# Design review of a minibinder against an archaeal PadR-like regulator

The target is an archaeal transcriptional regulator of the PadR-like family.

Target sequence: MCETGGHNCKNKLNYPERRWIQFLILRVVCQEPLHGYGIVKAIEELSEGRHIIKSGTMYTTLRRMEKEGLLESFWERSDTGPDKRMYKVTRDGRKHLKEWLEMLMERKRMMEKILLFYEQEFRGDNREDI

Starting binder sequence: GLSRKAKINILKQLFPDNPTDAEEFVNEFVDDEGDDEMSIDEKIVEILKFAIDFLDYILKILQ

Predicted complex (target, then binder):
Amino acid sequence: MCETGGHNCKNKLNYPERRWIQFLILRVVCQEPLHGYGIVKAIEELSEGRHIIKSGTMYTTLRRMEKEGLLESFWERSDTGPDKRMYKVTRDGRKHLKEWLEMLMERKRMMEKILLFYEQEFRGDNREDI
Amino acid sequence: GLSRKAKINILKQLFPDNPTDAEEFVNEFVDDEGDDEMSIDEKIVEILKFAIDFLDYILKILQ
């Protein structure tokens, strides 16, 4: 288990990146390979402008995700400019996103059940049957 | 309603590996500010409703 207080299982620099950003990247790249700027734009569009990721943060995050095996990159030749480094989701990256989504759905479902039960049994006056 | 601090703490529980995300999410998802002035029963319900609404929001973005 992760601990609290003064001694941690791990330094935040190894894992301090926003995991949310990683899942946003996986989500947009899962649909098609994209280069770094294209990923920034796709995330901005997906979030309706709420998430604008700086280029340095994007580069660092993509490099880390590639090292972790969630993404892989390849060069796409361009006739009109420099070649672009494209990113695609690996099988492991796709699995990671799917597992995370499933966990979120299950957690939401469980919380909904708890709320319904709590409201029926402990809030209001219908808990008293004869 | 729930205070900004309470909302941040709920999101940190939902995403324990990335506590920095909680503050960003509160900035982007939550507009209203509460003072946590409510009974314990009301607070339990508000906590669950906030968590459910947030998970629904995240799932909506990712699906």

All structures and binding effects described here are computed predictions, not laboratory measurements.

1. If D41→K and L62→F are introduced into the binder's third helix, binding is predicted to stay about the same. Binder L62 lies in a largely hydrophobic pocket formed by target W20, L24, R27, W100 and L101. Phenylalanine keeps these contacts and also reaches target F23 and L97, while K41 gives up the aspartate's hydrogen bond to target Y118. A gain and a loss may be cancelling. The starting design remains the parent.

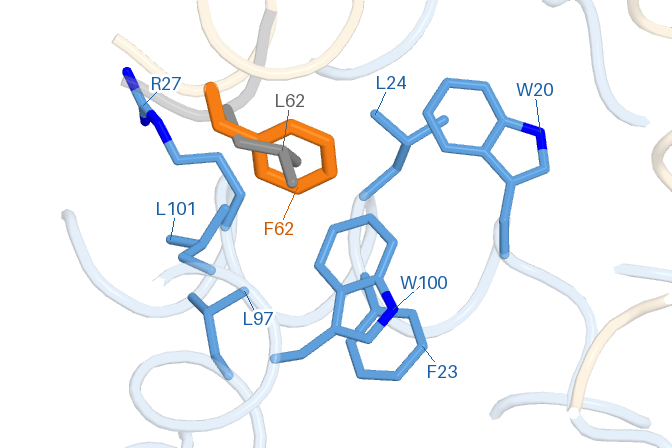
L62→F among target W20, F23, L97 and W100, with the old side chain gray, the new one orange and target residues blue. Only one of the repeated predictions is pictured each time, with dashes for its possible hydrogen bonds; the discussion ignores those that don't recur across predictions.

2. Against the target, V45→D in helix 3 and Q63→K at the C-terminus make for a far worse predicted binder. Binder V45 rests against target L115, Y118 and R123, whereas aspartate keeps only Y118, and nearby binder D41 loses its hydrogen bond. Position 63 is peripheral either way, so charge on a mostly nonpolar patch is the likelier cause. A new salt bridge from binder K49 to target E119 does not compensate.

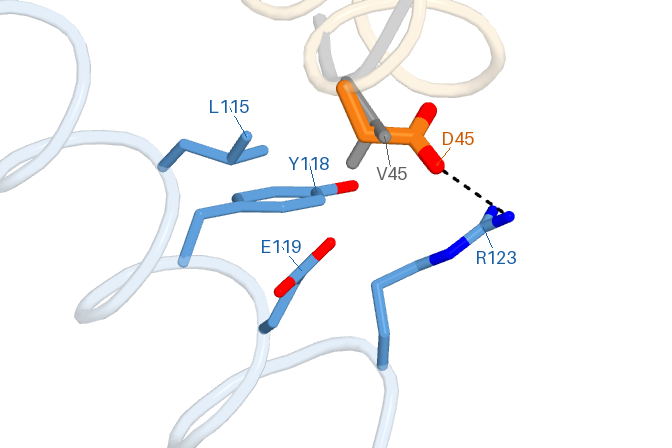
V45→D beside target L115, Y118, E119 and R123.

3. With Y57→D and L62→W in helix 3, the binder is expected to bind far less avidly. The variant cannot be placed reliably, so its contacts are unknown. In the parent, Y57 hydrogen-bonds to target R50 and L62 fills the pocket. Aspartate may be too short for the first role, or tryptophan too bulky for the second.

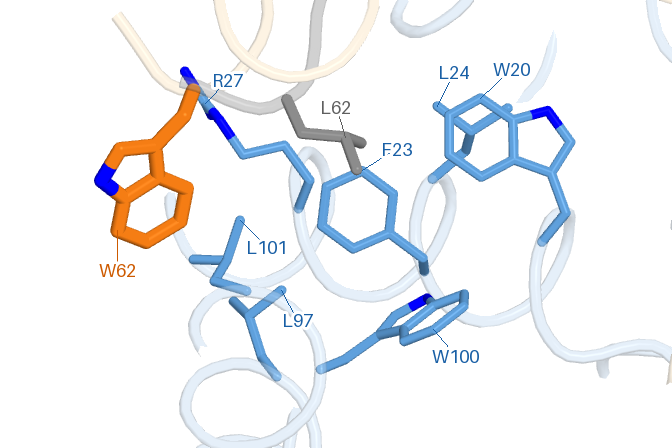
L62→W with target W20, F23, L24, R27, L97, W100 and L101.

4. Under L14→E in helix 1 and D17→E in the following loop, the modelled interface becomes weaker. Position 14 keeps its backbone hydrogen bond to target R107, while binder residue 17 moves from target R19 to P16. Binder F15 trades target W100 and L104 for R107, and binder D21 gains hydrogen bonds to target W20 and H51. These mixed changes point to no single cause.

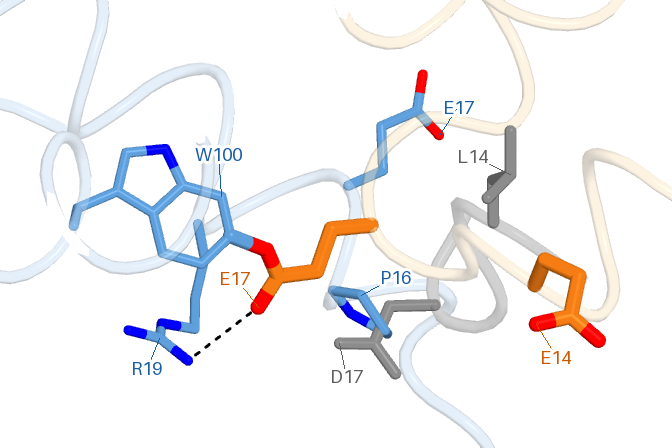
D17→E and L14→E with target P16, E17, R19 and W100, the old binder laid onto the new pose.

5. If L62→E and Q63→S are introduced at the binder's C-terminal end, predicted binding weakens greatly, and no dependable bound structure emerges. The parent's Q63 only grazes target R27 and M105, so suspicion falls on position 62. Glutamate there would bring a charge among target L24, W100 and L101, where shedding its water is costly.

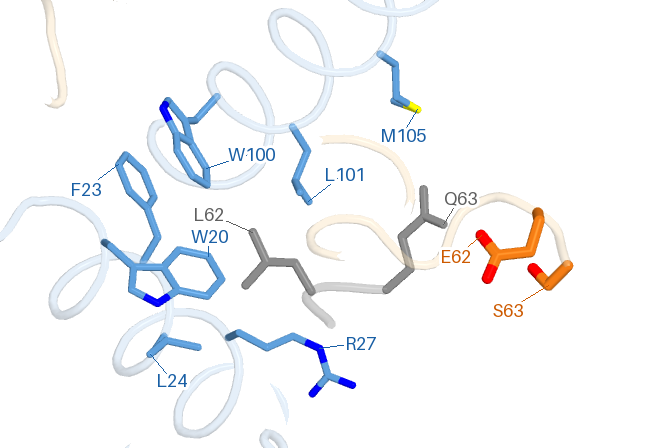
L62→E and Q63→S laid onto the parent's pose, near target L24, R27, W100 and M105.

6. F15→L in the loop after helix 1 and I61→V in helix 3 make for an essentially unchanged binder in the prediction. Leucine loses the ring's contacts with target W100 and L104, and the shorter valine keeps target W20 but not L46. A new salt bridge from binder E28 to target R50 may offset this, or the lost packing may matter little. Neither substitution is kept.

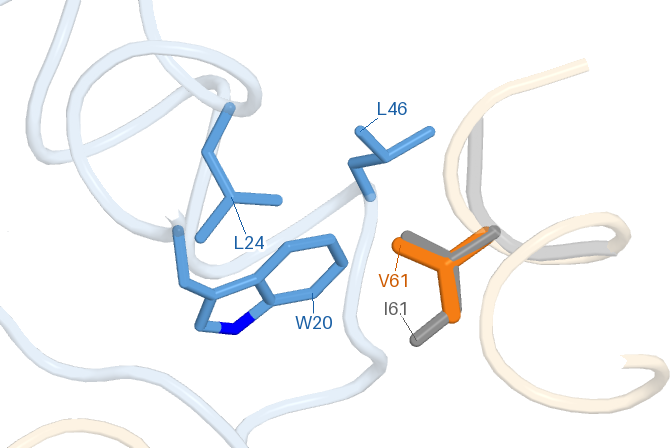
I61→V beside target W20, L24 and L46.

7. With F15→M in the loop and E24→D in helix 2, the binder is predicted to bind less avidly. Methionine lies against target W20 instead of W100 and L104. Aspartate, a carbon shorter than glutamate, no longer forms the salt bridge to target R18. Variant 6 tolerates losing the F15 contacts, which hints at the shortened acid, but neither substitution is tested alone.

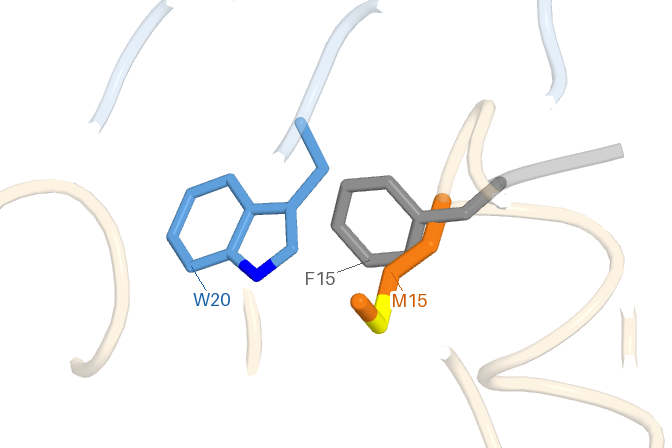
F15→M beside target W20, with the old binder laid onto the new pose.

8. Under L14→S in helix 1 and K49→R in helix 3, the computed interface becomes much weaker, with no trustworthy placement of the binder. In the parent, L14 bonds to target R107 through its backbone and K49 leans on target L115. Both roles seem open to the new residues, so the contacts do not explain the result. Serine might destabilize the binder's own fold.

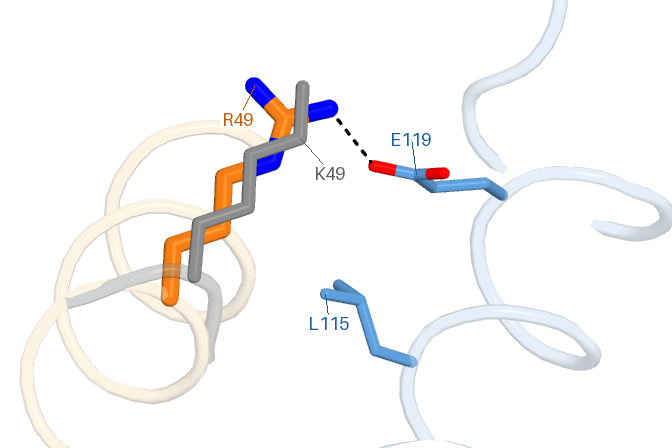
K49→R beside target L115 and E119.

9. If L59→F and L62→K are introduced into helix 3, binding is expected to weaken sharply. The bound arrangement is uncertain. Both parent leucines cover hydrophobic surface, L59 on target L104 and M105 and L62 in the adjacent pocket. Burying a lysine is plausibly costly, and a ring at position 59 may add crowding.

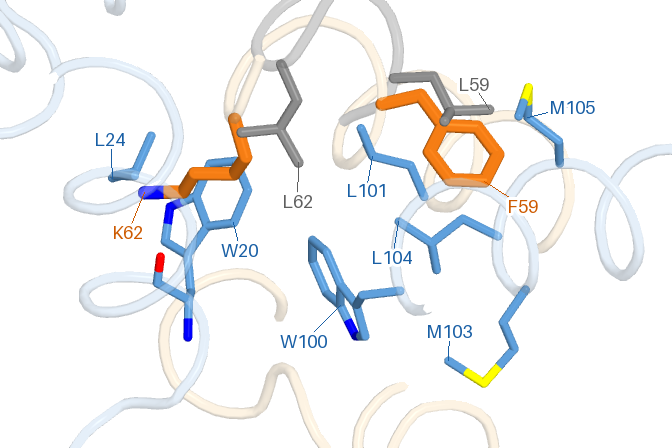
L62→K and L59→F laid onto the parent's pose, near target W20, W100, L104 and M105.

10. Against the target, D41→L and L62→D, at opposite ends of helix 3, make for a far worse predicted binder. No reliable complex results. Leucine cannot make the parent's side-chain hydrogen bond to target Y118, but variant 1 loses that bond without net harm. Aspartate in the pocket is the stronger suspect, in line with the glutamate and lysine variants.

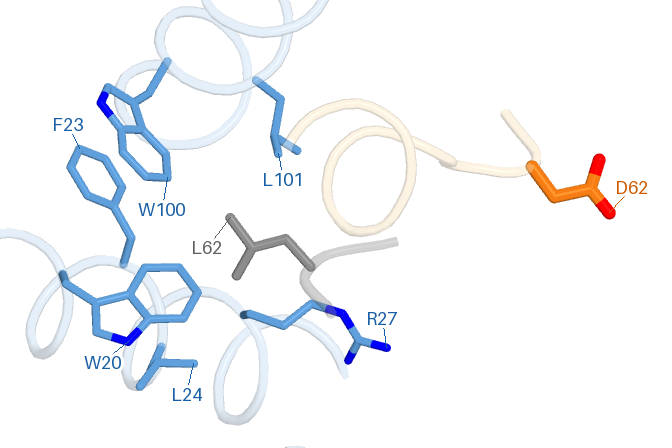
L62→D laid onto the parent's pose, among target W20, L24, R27, W100 and L101.

11. With L48→K and K49→D in the middle of helix 3, the binder is expected to bind much less avidly, and its position on the target is unresolved. The parent's L48 sits against target I114 and L115, and K49 also touches L115. The substitutions probably spoil this nonpolar patch by charging one position and removing the long aliphatic stem from the other.

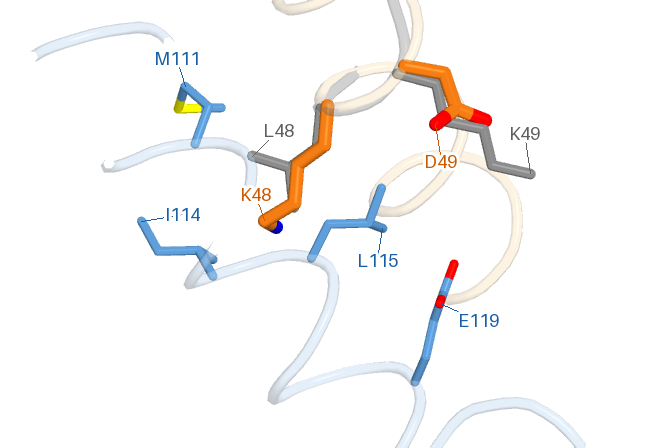
L48→K and K49→D with target M111, I114, L115 and E119.

12. Under D21→A in helix 2 and L62→F, the modelled interface becomes neither appreciably stronger nor weaker. Phenylalanine again extends to target F23 and L97. Alanine touches target W20 but cannot reproduce the aspartate's hydrogen bonds to the backbone of target R19 and W20. As in variant 1, lost polar bonding may mask better pocket filling, and the parent stays as it is.

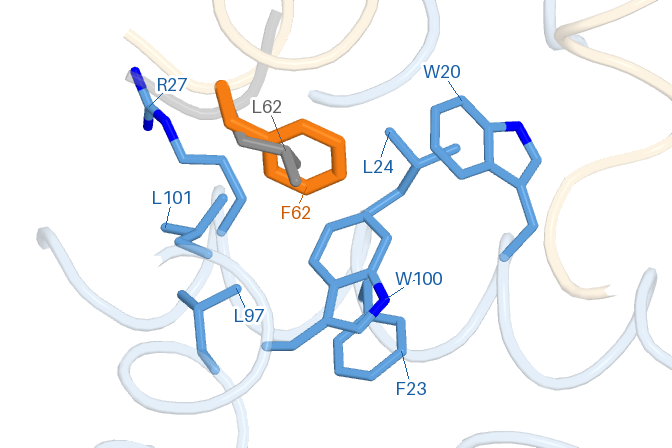
L62→F among target W20, F23, L24, R27, L97, W100 and L101.

13. If F15→H in the loop and Q63→D at the C-terminus are introduced, predicted binding falls steeply. Histidine leaves target W100 and L104 for R19 and W20, with a backbone hydrogen bond to target R107. The binder shifts, and its D21 and E24 both lose hold of target R18. Position 63 stays marginal, so the more polar ring may drive the rearrangement, though the added charge could contribute.

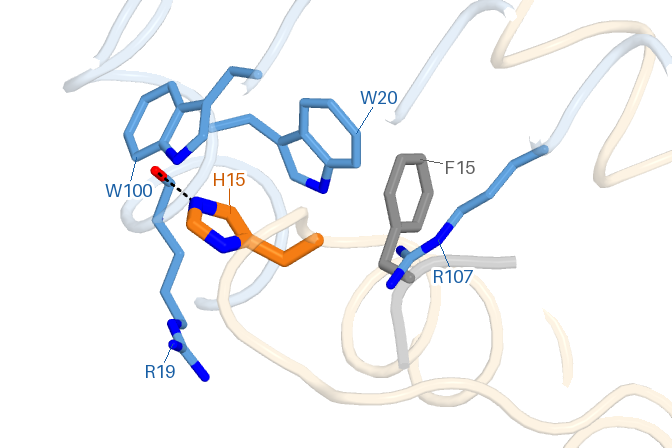
F15→H with target R19, W20, W100 and R107, the old binder laid onto the new pose.

14. L14→H in helix 1 and L55→R in helix 3 make for a much worse binder in the prediction, with no credible bound geometry. The parent's L55 lies along target R107 and K108, whose aliphatic stems suit leucine but whose charges would likely repel arginine. Whether histidine preserves the backbone bond from position 14 to target R107 is unknown.

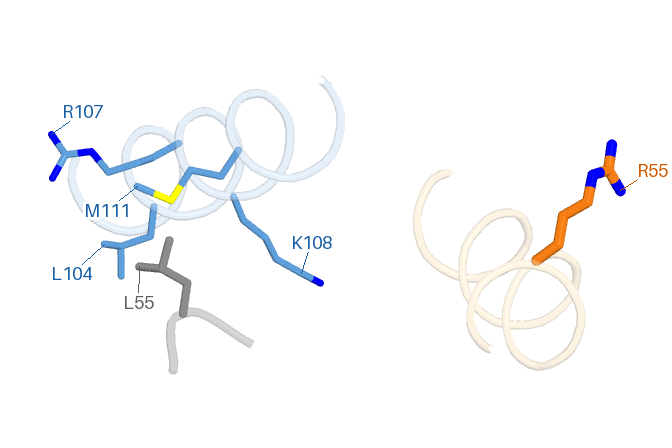
L55→R laid onto the parent's pose, beside target L104, R107, K108 and M111.

15. With D21→Y in helix 2 and L62→W, the binder is predicted to bind far less avidly. Tyrosine meets target R19, W20 and W100 but forfeits the aspartate's bonds to the target backbone, and binder F15 loses W100. Tryptophan reaches target F23 and L97 while giving up W20 and L24. Both tryptophan variants fare badly, suggesting an oversized ring, although each carries a second substitution.

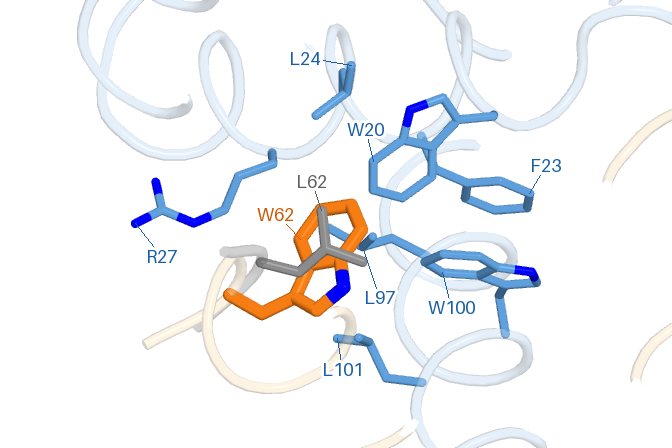
L62→W among target W20, F23, L24, L97 and W100.

16. Under T20→S in helix 2 and A51→G in helix 3, the computed interface becomes stronger. Each substitution removes a methyl group. Binder residue 20 goes from brushing target P16 and R18 to brushing E17, and residue 51 retains only a faint contact with target M111. These contacts do not explain the gain, though the smaller residues may let the helices settle differently. This variant becomes the parent.

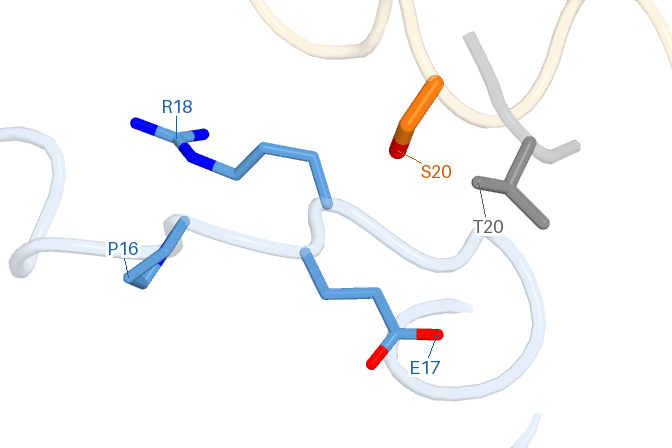
T20→S near target P16, E17 and R18.

17. If D21→A and E24→I are introduced into helix 2 of the new parent, binding is expected to weaken. Alanine loses the hydrogen bond to the backbone of target W20. Binder E24 has no stable partner in this parent, whereas isoleucine reaches target R50 and H51. Meanwhile binder F25 leaves target W20, and binder F15 leaves target W100 and L104. The new packing apparently fails to repay these combined losses.

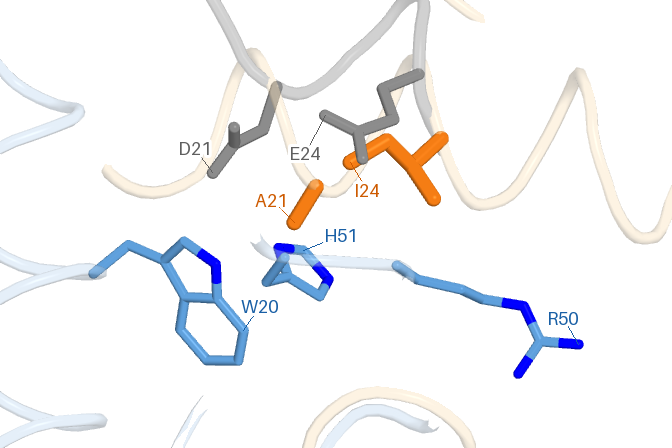
D21→A and E24→I with target W20, R50 and H51, the old binder laid onto the new pose.

18. Against the target, I47→T and L62→F in helix 3 make for a better predicted binder. Position 47 only skims target M111 before and after. Phenylalanine adds target L97 to this parent's contacts with F23, L24, R27, W100 and L101, and keeps the backbone hydrogen bond to R27, although binder I61 loses target W20. Fuller pocket occupancy is the likely benefit, but a contribution from threonine cannot be excluded. Both substitutions are carried forward.

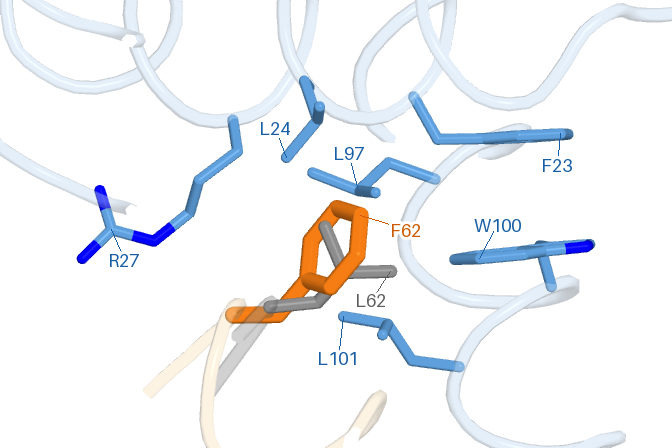
L62→F among target F23, L24, R27, L97, W100 and L101.

19. With F29→V in helix 2 and I44→K in helix 3, the binder is expected to bind much less avidly. Lysine abandons the isoleucine's contact with target Y118, and neighbouring binder V45 loses target L115 and R123, suggesting that this end of the helix loosens. Valine loses only a glancing contact with target R50, though removing the ring could also disturb the binder's core. The parent is retained.

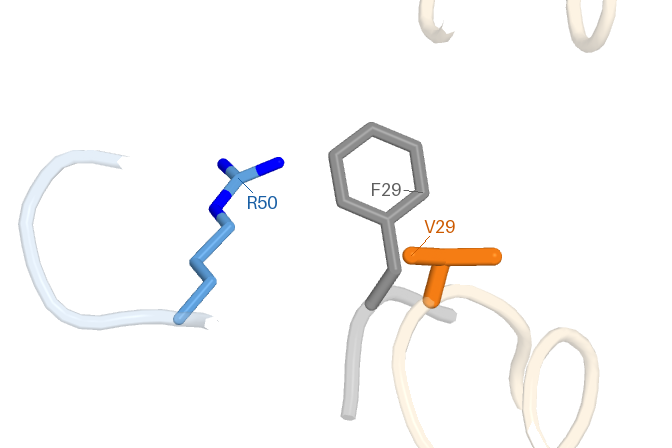
F29→V near target R50.

The best design is variant 18, which carries T20→S, I47→T, A51→G and L62→F. It is predicted to bind far better than the starting design, and its interface is modelled with confidence.

Final binder sequence: GLSRKAKINILKQLFPDNPSDAEEFVNEFVDDEGDDEMSIDEKIVETLKFGIDFLDYILKIFQ

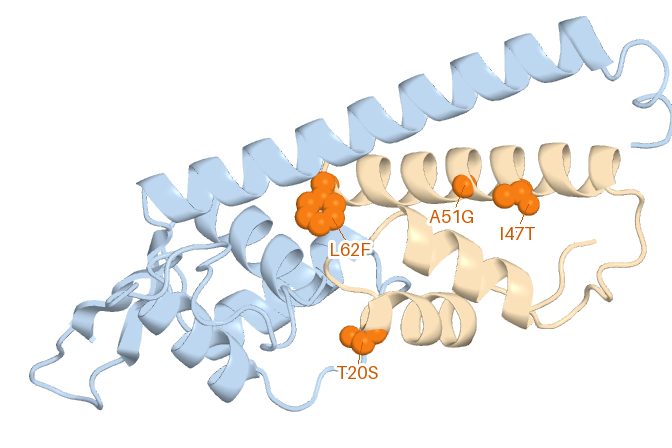
The final complex, with the target pale blue, the binder pale orange and side chains that differ from the start as orange spheres.

The predictions favor a binder that lays a hydrophobic helical face along the target. Binder I44 and V45 cover target Y118, binder L48 and I52 cover target M111 and L115, and binder L55 and L59 cover target L104. At position 62, phenylalanine appears best suited to the pocket around target F23, L97 and W100, with leucine a workable alternative, though the advantage appears in only one of three pairings.

Around this face, the predictions favor keeping acidic side chains that make specific bonds: binder D21 with target R19 and the W20 backbone, binder D41 with target Y118, and binder D56 with target K108, a position never varied. In the final model binder E24 also pairs with target R19, and binder F15 and F25 rest on target W20. Small residues at binder positions 20 and 51 are favored as a pair, for reasons that remain unclear.

The predictions argue against charge at binder positions 44, 45, 48, 55 and 62, against tryptophan at 62, and more tentatively against polar replacements at 14 and 15. Every variant changes two residues, so each of these preferences is an inference.